Our target was a putative Fis-like DNA-binding protein: MNSTDLPACINAKLEHYFSQLKGEKATGVHKMVMNEGESITLKFVLDKVGQNQSEAARILGMNRGTLKKKIELYKL

Our starting binder was a nanobody: AVQLQASGGGFVQPGGSLRLSCAASGFRPSLYNMNWFRQAPGKEREFVSEIGAFFDTTYYADSVKGRFTISRDNSKNTVYLQMNSLRAEDTATYYCAKGAPGGSRGGEYDYWGQGTQVTVSS

This is the structural model for those sequences.
Amino acid sequence: MNSTDLPACINAKLEHYFSQLKGEKATGVHKMVMNEGESITLKFVLDKVGQNQSEAARILGMNRGTLKKKIELYKL
Amino acid sequence: AVQLQASGGGFVQPGGSLRLSCAASGFRPSLYNMNWFRQAPGKEREFVSEIGAFFDTTYYADSVKGRFTISRDNSKNTVYLQMNSLRAEDTATYYCAKGAPGGSRGGEYDYWGQGTQVTVSS
């Protein structure tokens, strides 16, 4: 796997998003990017700790109750 | 007008494969989370798979992991569900759904297509 520059990747995907609008209004971009990025992070850590939510919460620096709600929201 | 046309269902023997298509019109599916759900007679609608709007991250229900693959082709405004190693339990009407504008992963769905029937029987 090449070492892709994360800032460049995010910028490229944003440029693509805006190029595809063609009359639709841009909306919810912060939520779209941050929630998908968060779900990737949570899934990675949960897999790393064998689905141990208490351990995942400590690693993520996140309240266990909050982690549980996000697991349900993101269908992890 | 927003429309989602699901197709590609049919009859298949256990162990077989099918590829479902969801053609979108009236919006660009690359801008939204796109989903597959299924519903068997007498049962509640069940999440099958999602592809995320920004990173194209894929998610699957545990019952289909390793057997089903969601993808999208933005040049054709179409989302696909490749279903391999089909089982009798996969028999259902399969629906595609559009996530709400600016929607979160796993959030509200604001439009549903007509379903396509998948029947897995020996």
């Amino acid at each position: 796997m090449n070492s892709t520059d994360l800032p460049a990747c995010i910028n490229a995907k944003l440029e693509h998003y805006f190029s595809q609008l063609k009359g639709e209004k841009a909306t919810g971009v912060h939520k779209m990017v941050m929630n998908e990025g968060e779900s990737i992070t949570l899934k990675f850590v949960l897999d790393k700790v064998g689905q141990n939510q208490s351990e995942a919460a400590r690693i993520l620096g996140m309240n266990r109750g909050t982690l549980k709600k996000k697991i349900e929201l993101y269908k992890l | 007008a927003v429309q989602l046309q699901a197709s590609g269902g049919g009859f298949v023997q256990p162990g077989g494969s099918l590829r479902l298509s969801c053609a979108a019109s009236g919006f660009r599916p690359s801008l939204y989370n796109m989903n597959w759900f299924r519903q068997a007679p007498g049962k509640e609608r069940e999440f099958v798979s999602e592809i995320g709007a920004f990173f194209d991250t894929t998610y699957y229900a545990d019952s289909v992991k390793g057997r089903f693959t969601i993808s999208r082709d933005n040049s054709k405004n179409t989302v696909y569900l490749q279903m391999n190693s089909l089982r009798a339990e996969d028999t259902a009407t399969y629906y595609c759904a559009k996530g709400a504008p600016g929607g979160s992963r796993g959030g509200e769905y604001d439009y549903w297509g007509q379903g396509t029937q998948v029947t897995v029987s020996s």

The site was largely helical. The binder's CDR2 loop lay against target E36 and a hydrophobic patch around L14, M32 and V33. CDR1 reached target Y17 through E24, and CDR3 met target N35, Y74 and K75.

Every structure and binding effect here was computed, not measured. Numbering is sequential along each chain, with no antibody scheme, and each variant was compared with the best design so far, the parent.

## Variant 1

We began with T57->V/G103->I/G106->Q. T57 hydrogen-bonded to target E36 and touched I40, while the glycines only grazed the target.

The prediction was flat binding, so the parent stayed. V57 lost the side-chain bond but kept the backbone bond and packing, suggesting that the hydroxyl was dispensable.

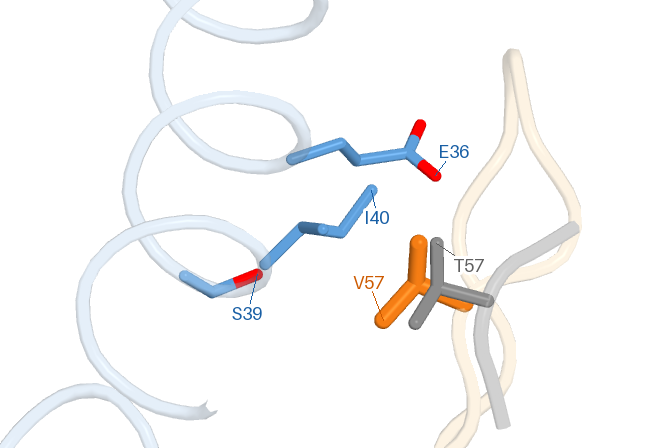
T57->V is shown with the old side chain gray, the new one orange, and target E36, S39 and I40 blue. These views use one predicted model apiece and draw its polar contacts as dashes; the discussion ignores those that don't recur across predictions.

## Variant 2

Next came G52->S/R105->P/Y109->I. G52 skimmed target E36, R105 bonded to the backbone of target Y74, and Y109 bonded to target K75.

The modelled complex seemed about as tightly bound, and nothing was kept. P105 rested on target N35, E36 and Y74. S52 hydrogen-bonded to target E36, but binder D56 and T57 lost their backbone bonds to it, so gains and losses may have cancelled.

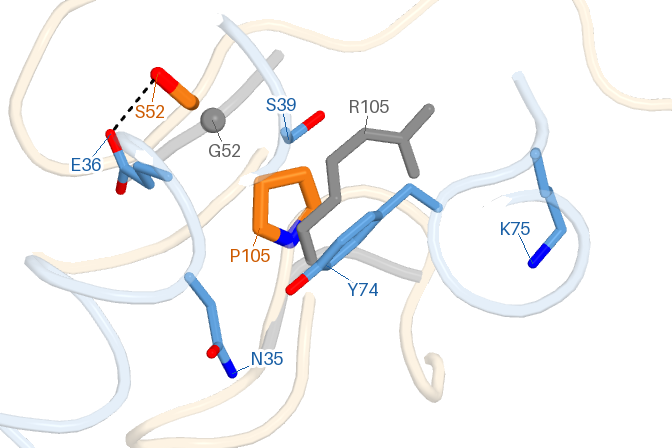
R105->P/G52->S is shown with target N35, E36, S39, Y74 and K75.

## Variant 3

R28->A/R105->S replaced two arginines. R28 bonded to target Q20 and E24 and sat near the like-charged K22; R105 held target Y74.

Predicted recognition was intact but no better, leaving the parent in place. A28 hardly reached the target, while S105 still touched target Y74. Relief of charge repulsion perhaps offset the lost bonds.

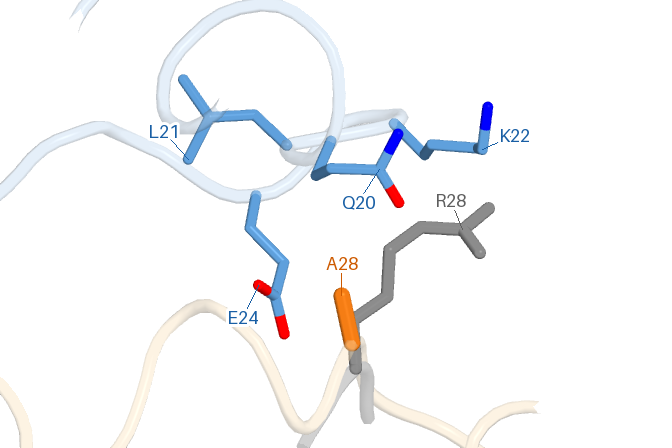
R28->A is shown with target Q20, L21, K22 and E24.

## Variant 4

Then we had F55->L/S104->P. F55 lay against target K13, E36 and I40, and S104 hydrogen-bonded to target N35.

This binder was expected to hold about as tightly as the parent, which stayed. L55 kept target K13 and E36, while P104 nearly let go of target N35. Neither the ring nor the hydroxyl looked essential.

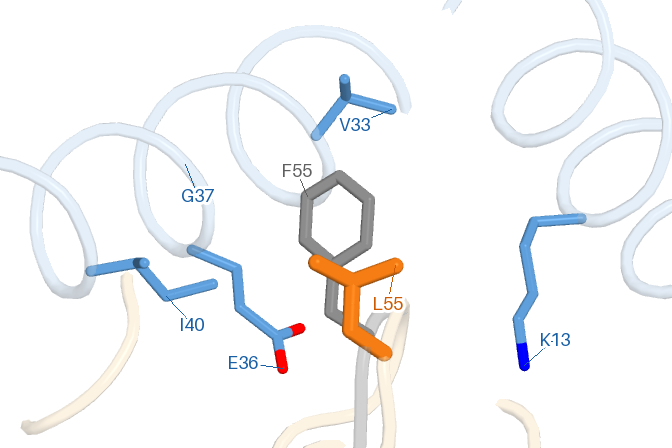
F55->L is shown with target K13, V33, E36 and I40.

## Variant 5

R105->M changed only the arginine that leaned on target Y74 and bonded to its backbone.

The computed call was no real difference, and the mutation was dropped. M105 kept the packing without the bond, suggesting that this position needed no positive charge.

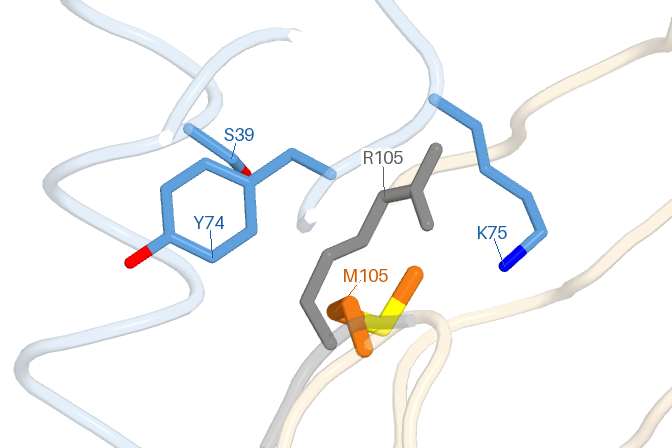
R105->M is shown with target S39, Y74 and K75.

## Variant 6

R105->P replaced that same arginine beside target Y74.

With proline installed, the design was predicted to be a superior binder, and it became the parent. P105 nestled against target N35, E36 and Y74. Its compact ring may have fitted this surface while stiffening the loop. In variant 2, the accompanying mutations had apparently masked that benefit.

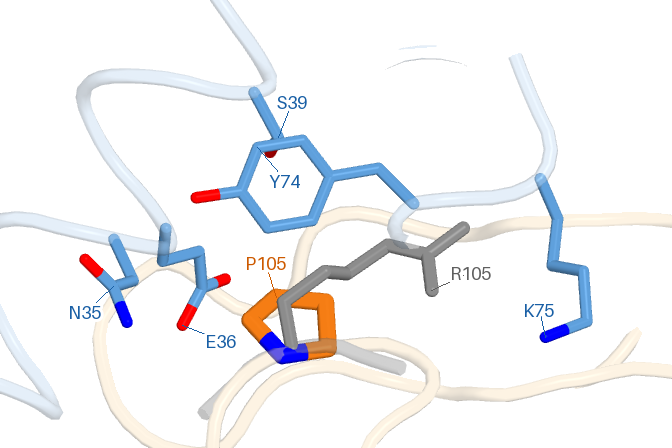
R105->P is shown with target N35, E36, S39, Y74 and K75.

## Variant 7

In T57->Y/Y59->H, the old threonine bonded to target E36 and the old tyrosine to target S39.

Predicted binding came out flat, so neither was kept. Y57 retained the backbone bond to target E36, while H59 bonded to the backbone of target Y74 and K75. This looked like an even trade of polar contacts.

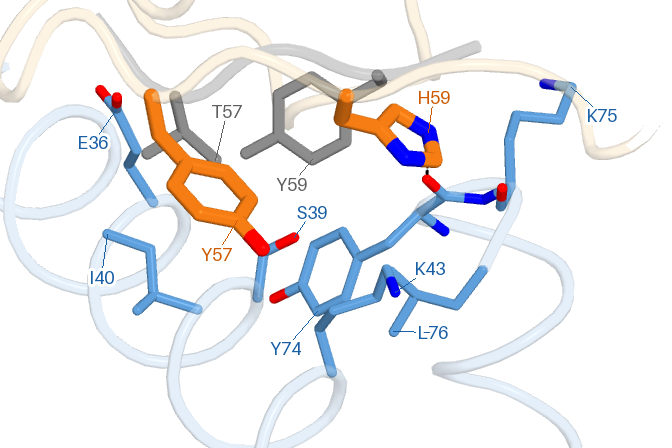
T57->Y/Y59->H is shown with target E36, S39, I40, Y74, K75 and L76.

## Variant 8

F55->L now came alone. In this parent, F55 touched target E36, G37 and I40.

The modelled complex seemed about as tightly bound, and the parent stood. L55 met target K13 and E36 and preserved the backbone bond, so a smaller hydrophobic side chain apparently sufficed.

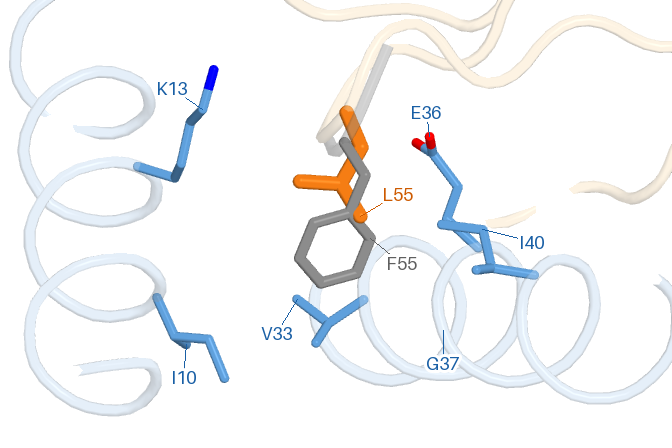
F55->L is shown with target K13, E36, G37 and I40.

## Variant 9

S30->D/S104->L/Y109->I spanned CDR1 and CDR3. S30 brushed target Q20, S104 bonded to target N35, and Y109 by now had no lasting contact.

Predicted recognition was better, and all three mutations entered the parent. D30 hydrogen-bonded to target H16, L104 settled against target L73 and Y74, and I109 stayed off the interface. A carboxylate suits a histidine donor, and leucine suits nonpolar neighbours, so either could have helped, but neither was tested alone.

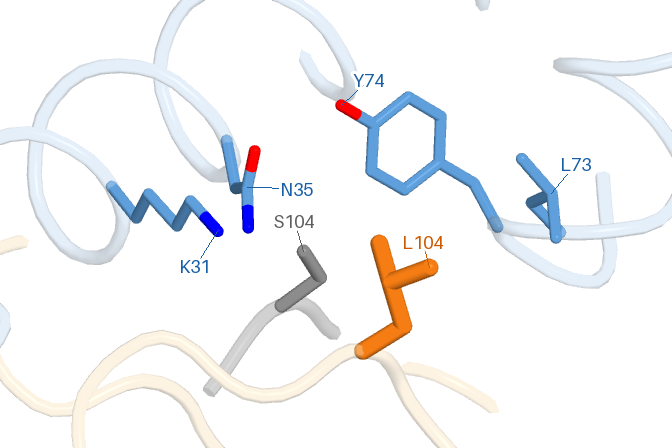
S104->L is shown with target K31, N35, L73 and Y74.

## Variant 10

F55->K replaced a ring that now rested on target I10, V33 and E36.

This binder was expected to bind far less tightly and was discarded. It could not be placed reliably, so its contacts were unknown. A plausible cause was the cost of burying a charge beside hydrophobic side chains.

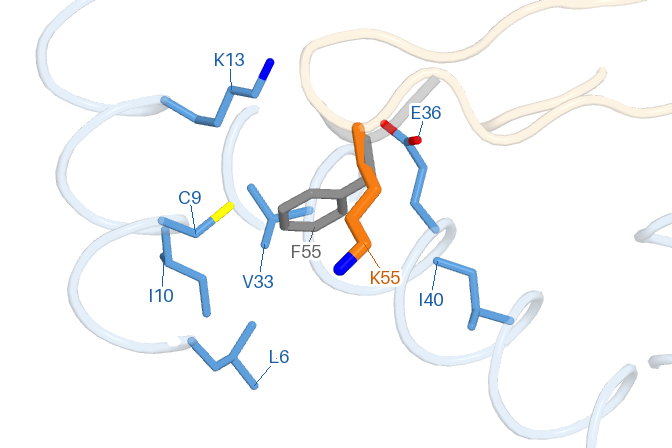
F55->K, laid onto the parent's pose, is shown with target I10, K13, V33 and E36.

## Variant 11

G52->N added a side chain where glycine had only just reached target E36.

The computed call was much worse, so glycine stayed. N52 pressed against target E36, and binder A53 lost its backbone bond to that glutamate. As with serine earlier, a side chain here seemed to disturb the loop's backbone grip.

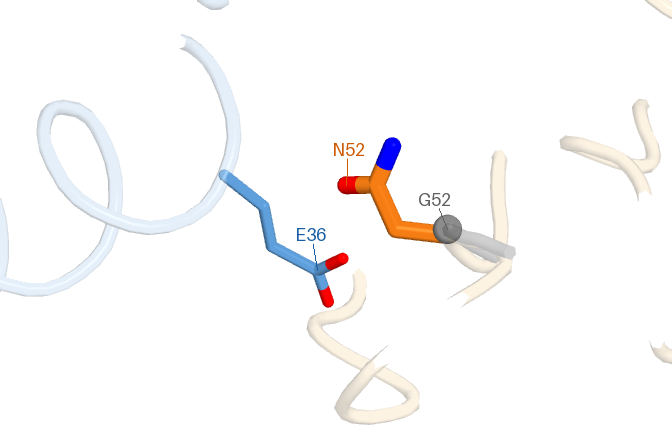
G52->N is shown with target E36.

## Variant 12

Next was A53->K/D56->N/P105->I. The backbones of A53 and D56 bonded to target E36, and P105 lay on target Y74 and K75.

The result was predicted to be a far inferior binder and was set aside. K53 touched target M32 but lost its backbone bond, N56 kept its own, and I105 met target N35 and Y74. The lost bond or a looser CDR3 might have been responsible; the mutations were not separated.

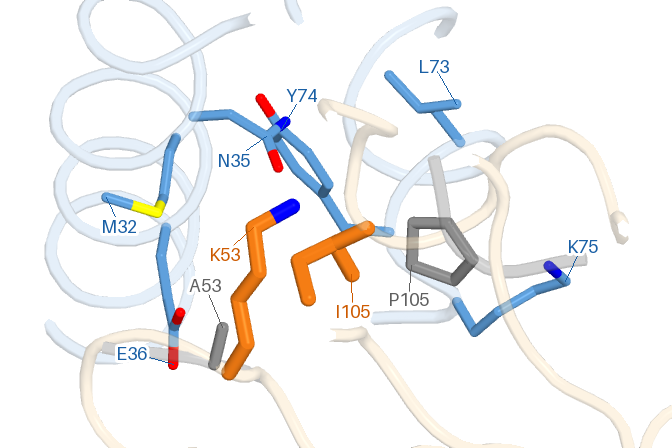
A53->K/P105->I is shown with target M32, N35, E36, Y74 and K75.

## Variant 13

In R28->T/D30->S/G52->S, the old R28 grazed target H16 and Q20, D30 bonded to target H16, and G52 skimmed target E36.

Predicted binding was sharply down, and the parent remained. T28 bonded to target Q20 and E24, but S30 lost the bond to target H16. S52 bonded to target E36 while binder D56 and T57 again lost their backbone bonds there. That repetition cast suspicion on position 52, though losing D30 may also have mattered.

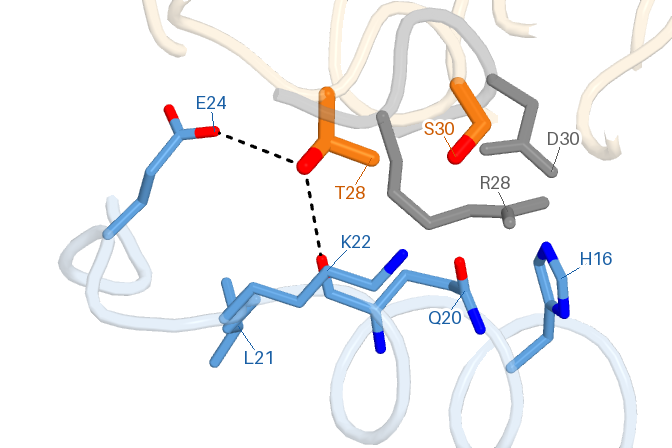
R28->T/D30->S is shown with target H16, Q20, K22 and E24.

## Variant 14

R28->H/D30->I/L104->Q changed the lightly engaged R28, the aspartate bonded to target H16, and the leucine on target L73 and Y74.

The modelled complex seemed more loosely bound, so nothing was carried forward. H28 reached target K22 and E24, and I30 touched target H16 without a hydrogen bond. Q104 bonded to target N35 but left Y74. The new contacts probably failed to repay those given up at positions 30 and 104.

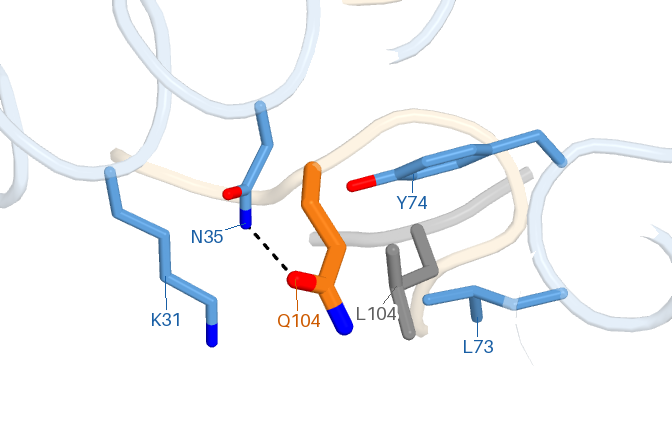
L104->Q is shown with target K31, N35, L73 and Y74.

## Variant 15

Then came Y32->G/G52->Y/P105->A. Y32 bonded to target E24, G52 sat by target E36, and P105 covered target Y74 and K75.

Predicted recognition was far poorer, and the parent was retained. The binder shifted: Y52 lay against target E36, G32 made no stable contact, and A105 scarcely met the surface. Crowding at position 52 would fit the earlier results, but any of these mutations could have contributed.

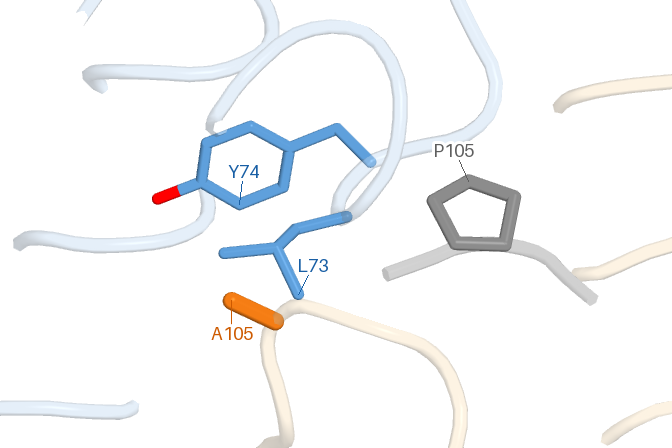
P105->A is shown with target L73 and Y74, the parent laid onto the new pose.

## Variant 16

F55->L/G103->S changed the ring on target I10, V33 and E36, and a glycine that brushed target N35.

This binder was expected to bind more tightly and became the parent. L55 touched target K13 and E36, while binder A53 gained target M32 and binder F54 gained target I10. S103 still only brushed target N35. Since F55->L had been neutral earlier, the serine or the changed parent may have mattered; the contacts did not settle it.

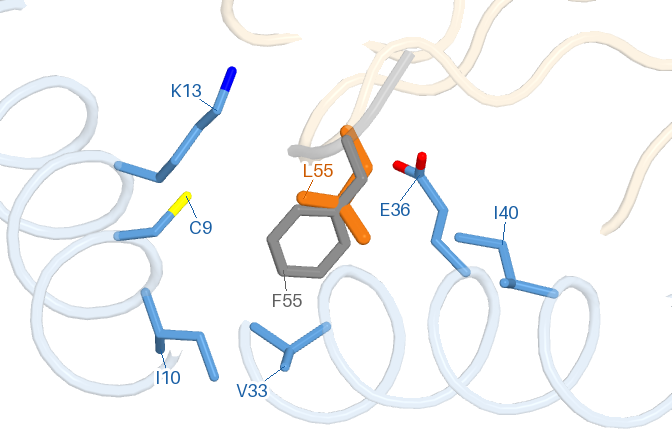
F55->L is shown with target I10, K13, V33 and E36.

## Variant 17

F54->Y added a hydroxyl to a ring surrounded by target I10, K13, L14, M32 and V33.

The computed call was far worse, and phenylalanine stayed. No trustworthy pose emerged. Presumably this snug, mostly nonpolar pocket offered the hydroxyl neither room nor a bonding partner.

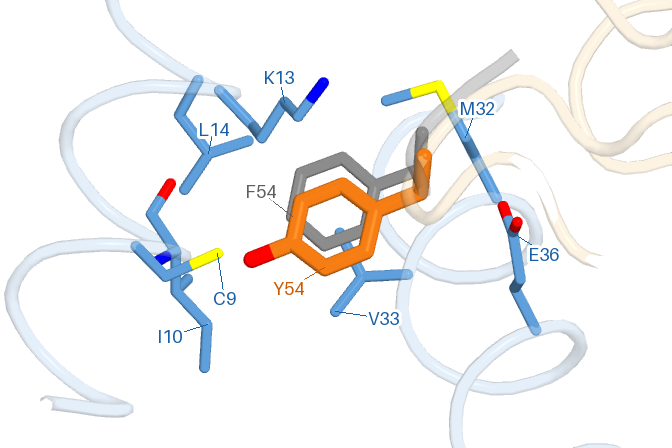
F54->Y is shown with target I10, K13, L14, M32 and V33.

## Variant 18

In R28->K/G106->P, the old arginine now hydrogen-bonded to target Q20, while the glycine had no persistent contact.

The design was predicted to be a far inferior binder and was not kept. K28 only grazed target Q20, and P106 touched target K75. Binder G102, L104 and P105 lost contacts with target N35, Y74 and K75, respectively. Because replacing R28 had been tolerated in variant 3, a CDR3 distorted by the new proline seemed the likelier cause.

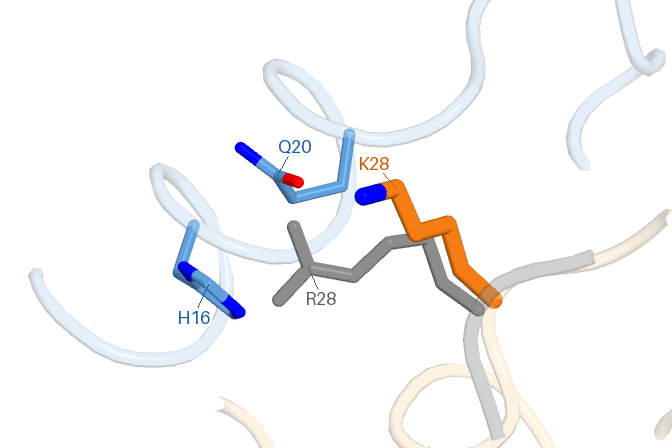
R28->K is shown with target H16 and Q20.

## The design and the site

The best design was variant 16: AVQLQASGGGFVQPGGSLRLSCAASGFRPDLYNMNWFRQAPGKEREFVSEIGAFLDTTYYADSVKGRFTISRDNSKNTVYLQMNSLRAEDTATYYCAKGAPGSLPGGEIDYWGQGTQVTVSS

It carried S30->D/F55->L/G103->S/S104->L/R105->P/Y109->I, and its predicted binding was far better than the starting nanobody's.

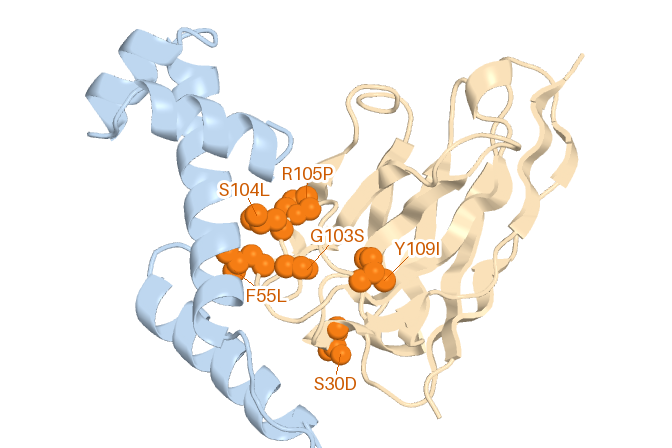
The final complex is shown with the target pale blue, the binder pale orange, and side chains that differ from the start as orange spheres.

So what did this target want? At the centre, the predictions favored a CDR2 whose backbone, from binder positions 53 to 57, hydrogen-bonded to target E36, with glycine at 52 apparently leaving it room. They favored phenylalanine at 54 in the hydrophobic pocket, and leucine or phenylalanine at 55.

In CDR3, they favored proline at 105 against target Y74, the only gain traced to a single mutation. Less certainly, they favored leucine at 104 on target L73 and Y74 and, in CDR1, aspartate at 30 facing target H16. Binder L31 on target Y17 and L21, and binder Y32 bonded to target E24, supported that flank.

The predictions argued against a side chain at binder position 52, a hydroxyl on the ring at 54, lysine at 55 and, tentatively, proline at 106. Above all, they favored preserving the backbone grip on target E36 over adding new side-chain contacts to it.